User: My target is a putative phosphoglycerate mutase from Azospirillum lipoferum: MTRIFMIRHGKSAAGFDEALDADLSELGHRQAAIAAAAVARRLPPMPIIASPFQRARSTAEPLARAWRQPMAISPEITEIPTPPHLGEENLAARRPWLTAIMASRYGNLGDDIEIWRQSLIDFVANTKQDSILFTHYLTINAIVGAAQNDDRVALCDPGYCTVTELEVCSGQISVIGIGLDYDLLPAVLPDV
My starting design is a 90-residue minibinder: SSLSSLSDEEIAEMADNIAEQILSKPADERAELLDFGVELFGQLIEARRARRAAGAPPTKQDQREERLSMFLADHLTPEQRRALDRLDID

Predicted structure:
Amino acid sequence: MTRIFMIRHGKSAAGFDEALDADLSELGHRQAAIAAAAVARRLPPMPIIASPFQRARSTAEPLARAWRQPMAISPEITEIPTPPHLGEENLAARRPWLTAIMASRYGNLGDDIEIWRQSLIDFVANTKQDSILFTHYLTINAIVGAAQNDDRVALCDPGYCTVTELEVCSGQISVIGIGLDYDLLPAVLPDV
Amino acid sequence: SSLSSLSDEEIAEMADNIAEQILSKPADERAELLDFGVELFGQLIEARRARRAAGAPPTKQDQREERLSMFLADHLTPEQRRALDRLDID
């Protein structure tokens, strides 16, 4: 039985329709620092895994420092892929696309998205050590949906730097909690 | 609120002053002003998106947006923070 903690990155300095790989805003850095402190009070050190996007890596850094261990980078936990034609020359069109995709269901969303979804599910289901995954809004939604046999792209609303807790047993993913504010929950006695 | 009837300058002035207005009230009397602060933040985001689409460079409006987001994060309920977080999904 493996415990997985998915953390949505902190607030970005630019929106989805403004940059391909924005880093954290000033608020995002503060959120990351607070979340790292809250996680470190409640959980023992474990592998830290981050999406390759800057905002996810930067969110992971305060915890990596607190636990004095590196993060691993895993492309399987990136955000939902966008169509190639919505690149840097067409950033504004990413917003209406995002609105449409969030109202959609998986199954017929194109090879890139369906392959990404299955790769993500496989990655989480095959994780053998308790781990913290720094990742994205629709990535968390995809795993929650998979665990609940719900094919909606958007079905829950995790906040920045909130923790979605999963349990993996024999390749089956169960949801323990969605979008928990660890800095607002009562402290859990640490195992020492 | 009818924020759509206000100029960008009026929105900016209100955004600069909202934190002091909120803090001037007892904590149990802040809810309407906090809701208004979230609405002002939404307007700052929309203005930033319009500047981006027009190719305009970063301005002090970007700093105003950041200061307001920092203030709101300190004073909103968890539910209100989730609503704030949805305004700029990446």
How does it sit on the target?

Expert: All structures and binding changes here are computed predictions, not laboratory measurements. In binder helix 2, Arg48 and Arg52 meet target Glu18. In helix 3, Met70 and Ala73 rest against target Leu27, and Asp74 pairs with target Arg30. Helix 4 sends Arg81 and Arg86 to target Asp181 and Asp157, and the tail lays Ile89 against target Met102 and Tyr137.

User: Is a mutant with alanine in place of binder Leu76 a poorer binder?

Expert: No, it is predicted to be better and becomes the current lead. Neither side chain at this loop position keeps hold of the target, and binder Asp90 loses a hydrogen bond to target His9, so the contacts don't explain the gain.

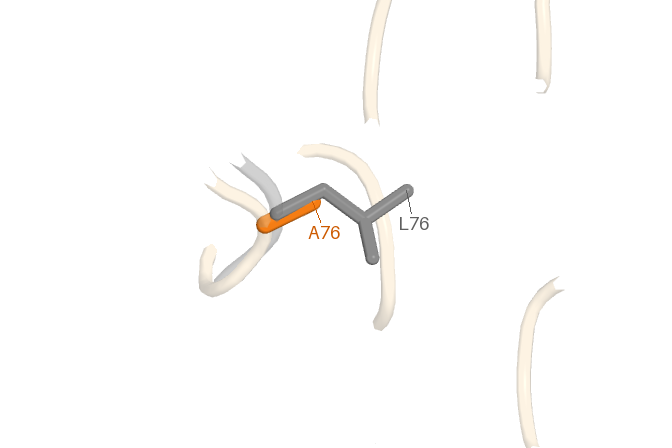
Alanine (orange) in place of binder Leu76 (gray), with no target residue (blue in other close-ups) near enough to draw. In every panel, a dashed line is a polar contact in that particular model; a bond that most other predictions lack is treated as absent in the text.

User: Would alanine in place of binder Arg52 beat the current lead?

Expert: Probably not; they are predicted to be even, so Arg52 stays. Alanine gives up the salt bridge to target Glu18 and only grazes that loop. A new bridge from binder Glu65 to target Lys11 may compensate.

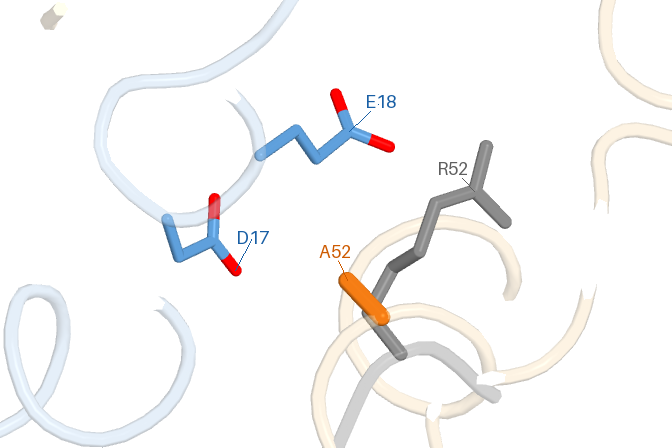
Alanine in place of Arg52, with target Asp17 and Glu18.

User: What is your verdict on leucine, glutamine, glutamate and methionine in place of binder Arg49, Met70, Arg86 and Ile89, respectively?

Expert: Very unfavourable; predicted binding falls sharply. The mutant cannot be placed reliably, so its contacts are unknown. Glutamate might repel target Asp157, Arg86's partner, and glutamine might suit target Leu27 less than methionine does, but no substitution can be blamed alone.

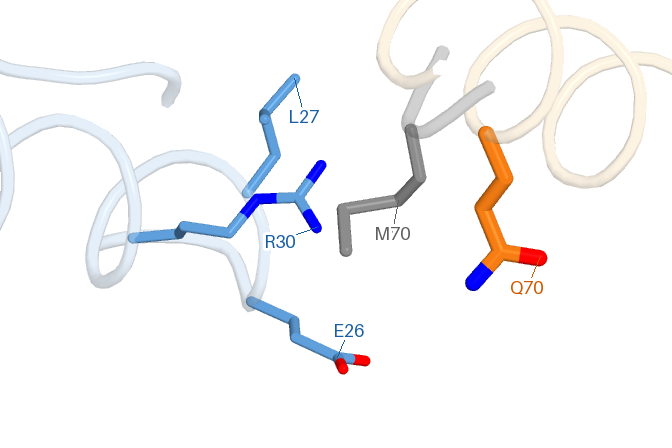
Glutamine in place of Met70, laid onto the earlier pose, with target Glu26, Leu27 and Arg30.

User: Do asparagine in place of binder Ala53 and histidine in place of Asp74 make a poorer binder?

Expert: Yes, far poorer in the prediction, with no dependable binding arrangement. Ala53 only brushes target Ala92, while Asp74 pairs with target Arg30. Either the lost charge or the added bulk could matter.

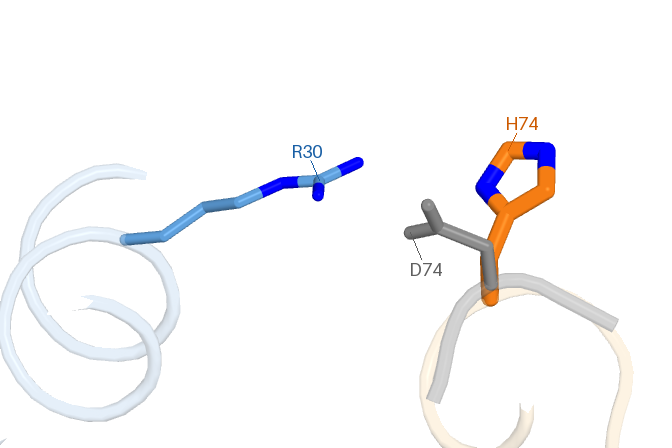
Histidine in place of Asp74, with target Arg30.

User: Would isoleucine, leucine, glutamine and glutamate in place of binder Gln21, Phe41, Met70 and Asp74 beat the current lead?

Expert: Probably not; the mutant is expected to fall far short, and its placement is uncertain. Gln21 and Phe41 have little contact to lose. Met70 and Asp74 both meet target Arg30, so disturbing that patch is one possible cause.

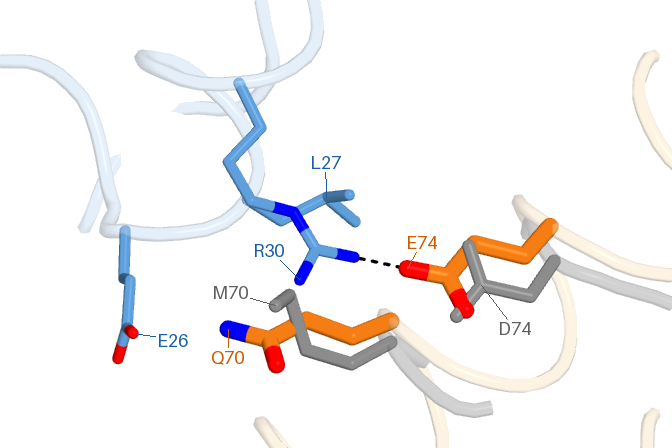
Glutamine and glutamate in place of Met70 and Asp74, with target Glu26, Leu27 and Arg30.

User: How do you judge asparagine, glutamine, arginine and proline in place of binder Arg49, Glu66, Met70 and Asp88?

Expert: Unfavourable; computed binding drops steeply, leaving no trustworthy pose. Arginine would bring positive charge beside target Arg30, and proline might distort the backbone that hydrogen-bonds to target Tyr160. Their effects cannot be separated from the others.

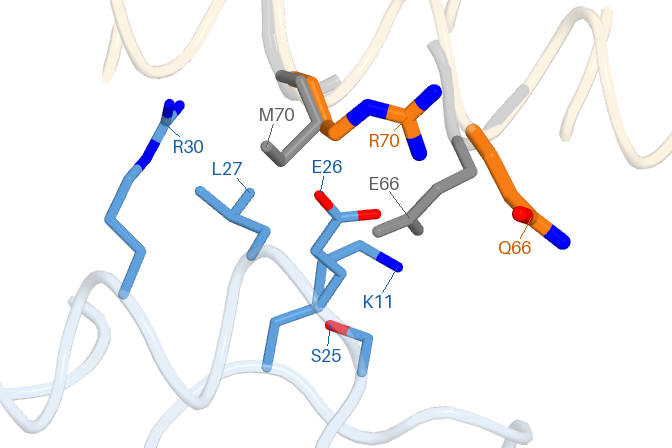
Glutamine and arginine in place of Glu66 and Met70, laid onto the earlier pose, with target Lys11, Glu26, Leu27 and Arg30.

User: Is the mutant with phenylalanine in place of binder Arg81 a poorer binder?

Expert: Yes, it is predicted to be poorer. How it docks is unclear, but an uncharged ring cannot reproduce arginine's salt bridge to target Asp181, which plausibly accounts for the loss.

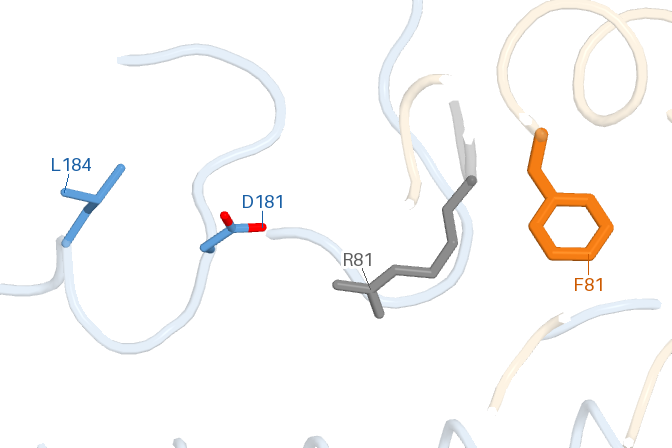
Phenylalanine in place of Arg81, with target Asp181 and Leu184.

User: Would phenylalanine, histidine, glutamate and leucine in place of binder Arg48, Glu66, Asp85 and Asp88 outdo the current lead?

Expert: Probably not; modelled binding is much weaker, with no settled pose. The substitutions remove the charge that pairs with target Glu18 and may disturb hydrogen bonds to the backbone of target Leu27 and Tyr160.

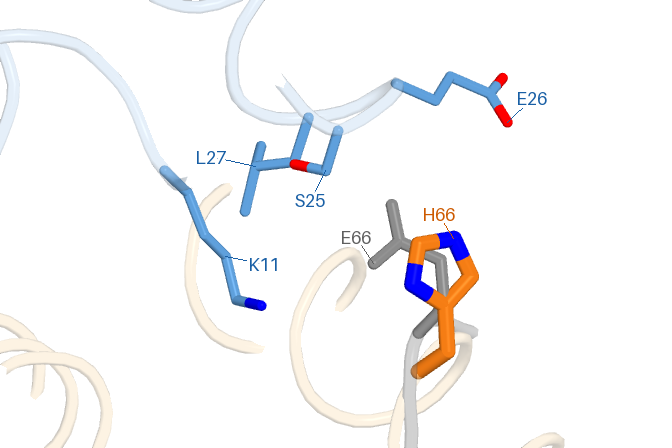
Histidine in place of Glu66, laid onto the earlier pose, with target Lys11, Ser25, Glu26 and Leu27.

User: What verdict would you give alanine in place of binder Arg49 plus tyrosine in place of Met70?

Expert: Strongly unfavourable for predicted binding, and the new contacts cannot be read. Alanine may lose Arg49's packing against target Arg95, or the rigid tyrosine may fit poorly where flexible methionine lies across target Glu26, Leu27 and Arg30.

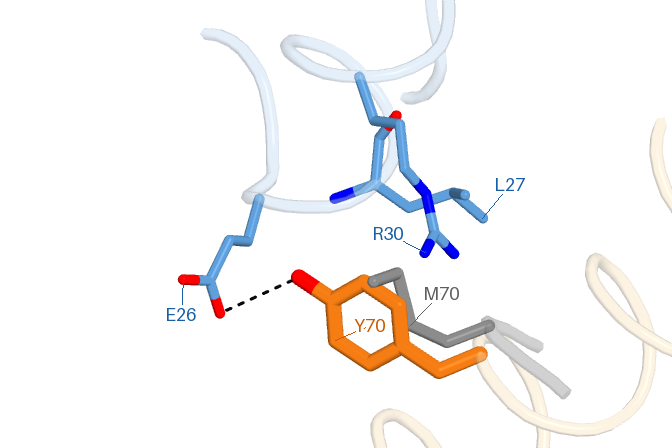
Tyrosine in place of Met70, with target Glu26, Leu27 and Arg30.

User: Is binding poorer with tryptophan in place of binder Arg48 and lysine in place of Arg81?

Expert: Yes, it is predicted to be far poorer, with the docking unresolved. The arginines bridge to target Glu18 and Asp181. Tryptophan lacks the charge, while lysine keeps it with a shorter reach; either could contribute.

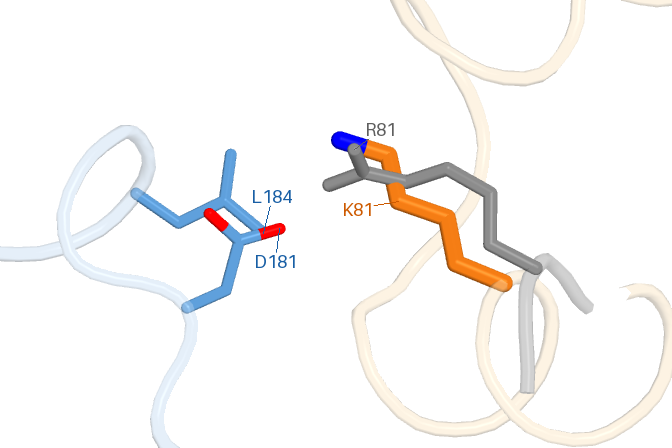
Lysine in place of Arg81, with target Asp181 and Leu184.

User: If built, would a mutant with histidine in place of binder Ser69 and tryptophan in place of Ala73 beat the current lead?

Expert: Most likely, yes, by a large predicted margin, and both join Ala76 in the current lead. Serine only skims target Lys11 and Leu27, whereas histidine presses against both and hydrogen-bonds to the lysine. Tryptophan extends alanine's contact with target Leu27 along that helix to Gln31 and Ile34. The larger side chains seem to cover surface that helix 3 was leaving unused, though neither earns the credit alone.

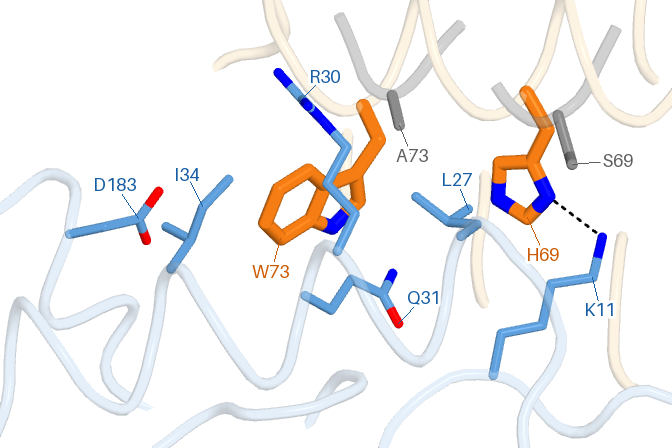
Histidine and tryptophan in place of Ser69 and Ala73, with target Lys11, Leu27, Gln31 and Ile34.

User: How do you rate glutamine in place of binder Glu66?

Expert: Unfavourable; predicted binding goes down. In the current lead, Glu66 forms a salt bridge with target Lys11 and a hydrogen bond to the backbone of target Leu27. Glutamine keeps neither, and binder His69 also loses its bond to that lysine, which together may explain the decline.

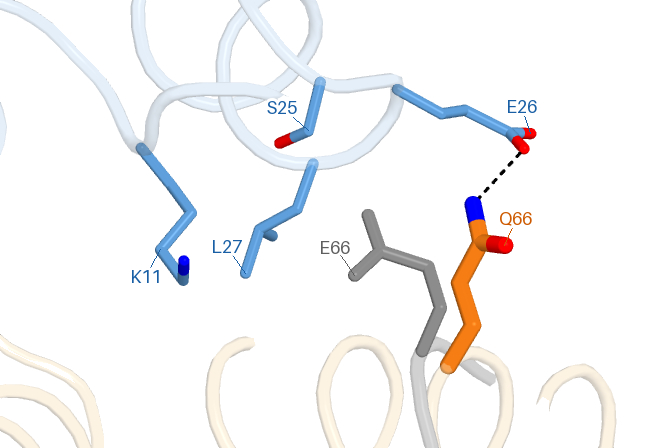
Glutamine in place of Glu66, with target Lys11, Ser25, Glu26 and Leu27.

User: Does glutamate in place of binder Asp90 give a poorer binder?

Expert: No, an equivalent one in the prediction, so it is not adopted. The terminal aspartate has no lasting contact in the current lead. The longer glutamate hydrogen-bonds to target Ser12, without evident benefit.

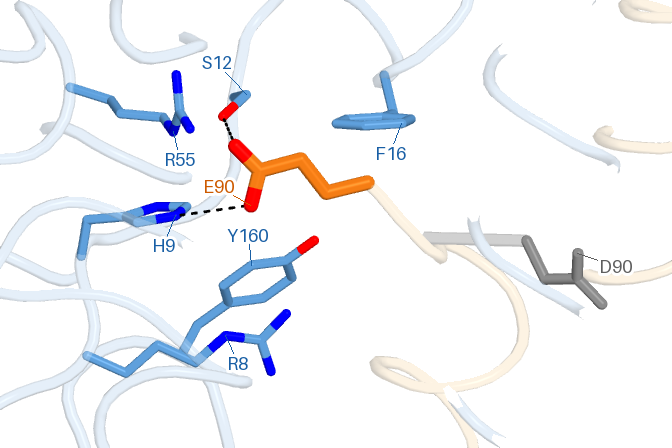
Glutamate in place of Asp90, the old binder laid onto the new pose, with target His9, Ser12 and Arg55.

User: Would glycine in place of binder Asp74 beat the current lead?

Expert: Probably not; they are expected to tie, and Asp74 stays. Glycine loses the salt bridge to target Arg30, while binder Arg86 gains packing against target Asp157. The bridge appears dispensable in this design.

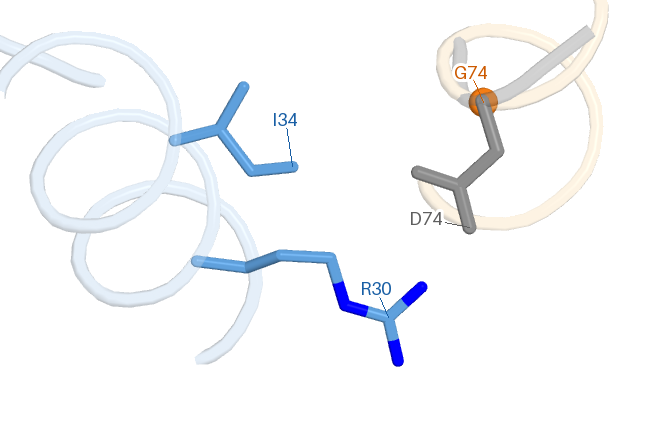
Glycine in place of Asp74, with target Arg30 and Ile34.

User: What is the verdict on alanine in place of binder Trp73 with leucine in place of Arg81?

Expert: Unfavourable; computed binding falls a long way. Alanine scarcely reaches target Leu27 and loses Gln31 and Ile34. Leucine abandons arginine's bridges to target Asp181 and Asp183 and its packing against Leu184. Both losses probably matter, in unknown proportions.

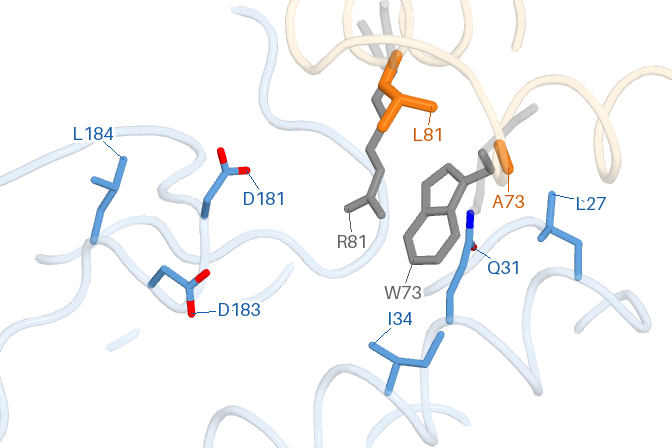
Alanine and leucine in place of Trp73 and Arg81, with target Leu27, Gln31, Ile34, Asp181, Asp183 and Leu184.

User: Is a mutant with serine in place of binder Glu66 and histidine in place of Asp85 a poorer binder?

Expert: Yes, it is modelled as much poorer. Serine loses glutamate's hold on target Lys11 and Leu27. Histidine rests on target Gly159 but lacks aspartate's hydrogen bond to the backbone of target Tyr160. Carboxylates accept backbone hydrogen bonds well, so this pair may release two anchors at once.

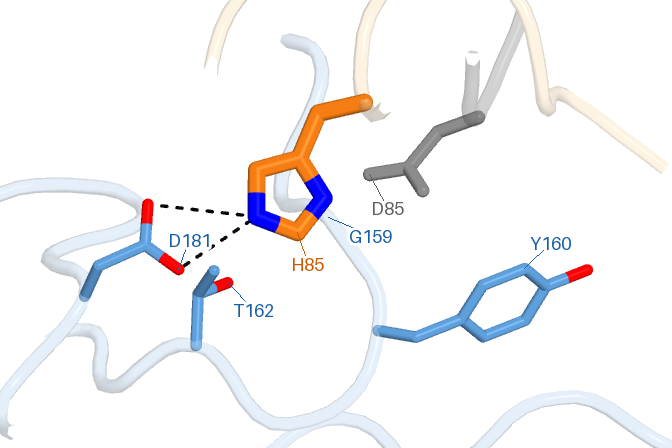
Histidine in place of Asp85, with target Gly159, Tyr160, Thr162 and Asp181.

User: Would leucine, glutamine, phenylalanine and glutamate in place of binder Gln61, Glu66, Leu68 and Asp90 beat the current lead?

Expert: Most likely, yes; predicted binding improves, and all four carry forward. Unlike the loose aspartate, Glu90 forms a salt bridge with target Arg55 and hydrogen-bonds to target His9, while its backbone bonds to target Phe16 and Arg95. Gln66 trades target Lys11 and Leu27 for the backbone of target Ala13. Binder positions 61 and 68 make no stable contact before or after. Since Gln66 alone is predicted to hurt and Glu90 alone is neutral, the gain seems to depend on the combination or on indirect effects of Leu61 and Phe68.

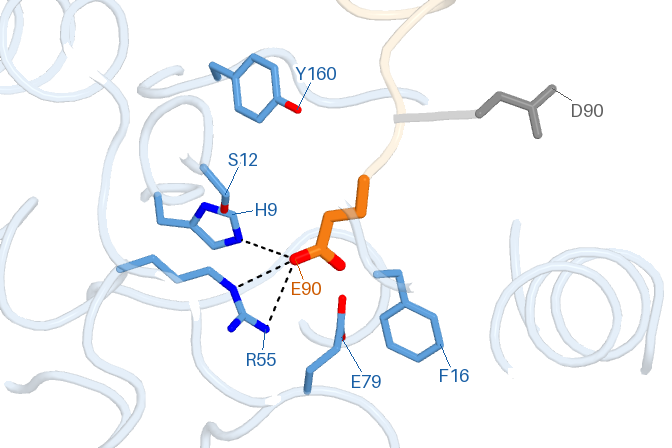
Glutamate in place of Asp90, the old binder laid onto the new pose, with target His9, Phe16, Arg55 and Glu79.

User: How do you judge methionine, asparagine, glutamine and aspartate in place of binder Arg49, Asp74, Arg86 and Glu90?

Expert: Unfavourable; predicted binding drops heavily. Methionine loses contact with target Arg95, and asparagine reduces the bridge with target Arg30 to a hydrogen bond, though glutamine adds a bond to target Asp157. The shorter Asp90 leaves target His9 and Arg55 for Ser12 and Tyr160. That shift may contribute, but it is not isolated.

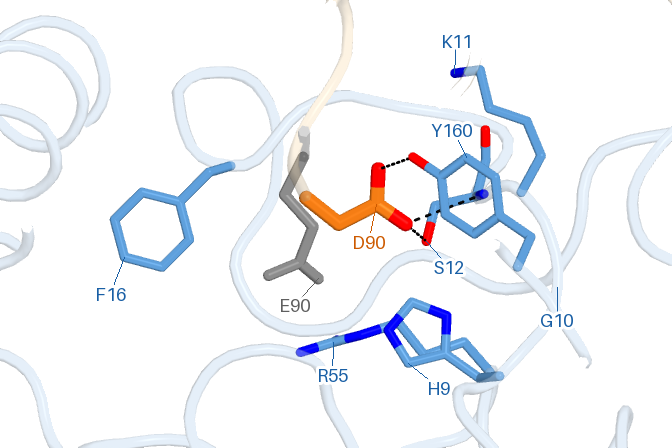
Aspartate in place of Glu90, with target His9, Ser12, Arg55 and Tyr160.

User: Which design is best overall?

Expert: The one with Leu61, Gln66, Phe68, His69, Trp73, Ala76 and Glu90, which has a confidently modelled interface and is predicted to bind far better than the start: SSLSSLSDEEIAEMADNIAEQILSKPADERAELLDFGVELFGQLIEARRARRAAGAPPTKLDQREQRFHMFLWDHATPEQRRALDRLDIE

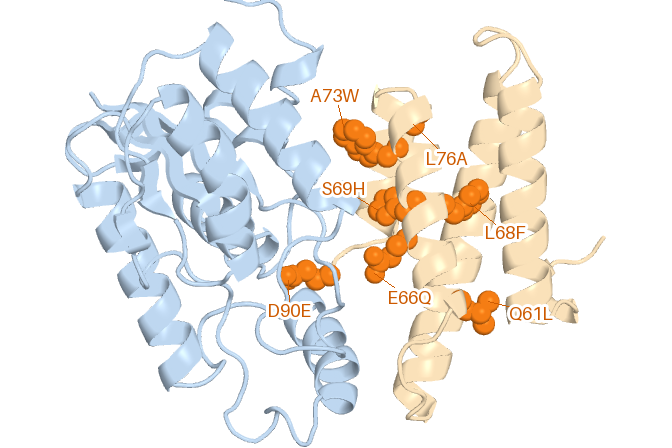
The whole final complex, target pale blue and binder pale orange, with side chains that differ from the start as orange spheres.

User: What does this target want from a binder?

Expert: The predictions favour broad packing around target Leu27, with histidine at binder position 69 and tryptophan at 73 flanking a flexible Met70. Every mutant replacing that methionine fares far worse, though always alongside other substitutions.

In helix 4, they favour Asp85 against the backbone of target Tyr160, and arginine facing target Asp181. Arg81 is worth keeping, although binder Arg82 supplies that bridge in the best design. In the tail, they favour hydrophobic Ile89 against target Met102 and Tyr137, and Glu90 reaching target His9 and Arg55 when accompanied by binder Leu61, Gln66 and Phe68. Alanine at binder position 76 helps without direct contact.

The salt bridges from binder Arg52 and Asp74 each look expendable. The predictions argue against a hydrophobic residue at binder position 81, neutralising Glu66 on its own, and replacing several established contacts at once.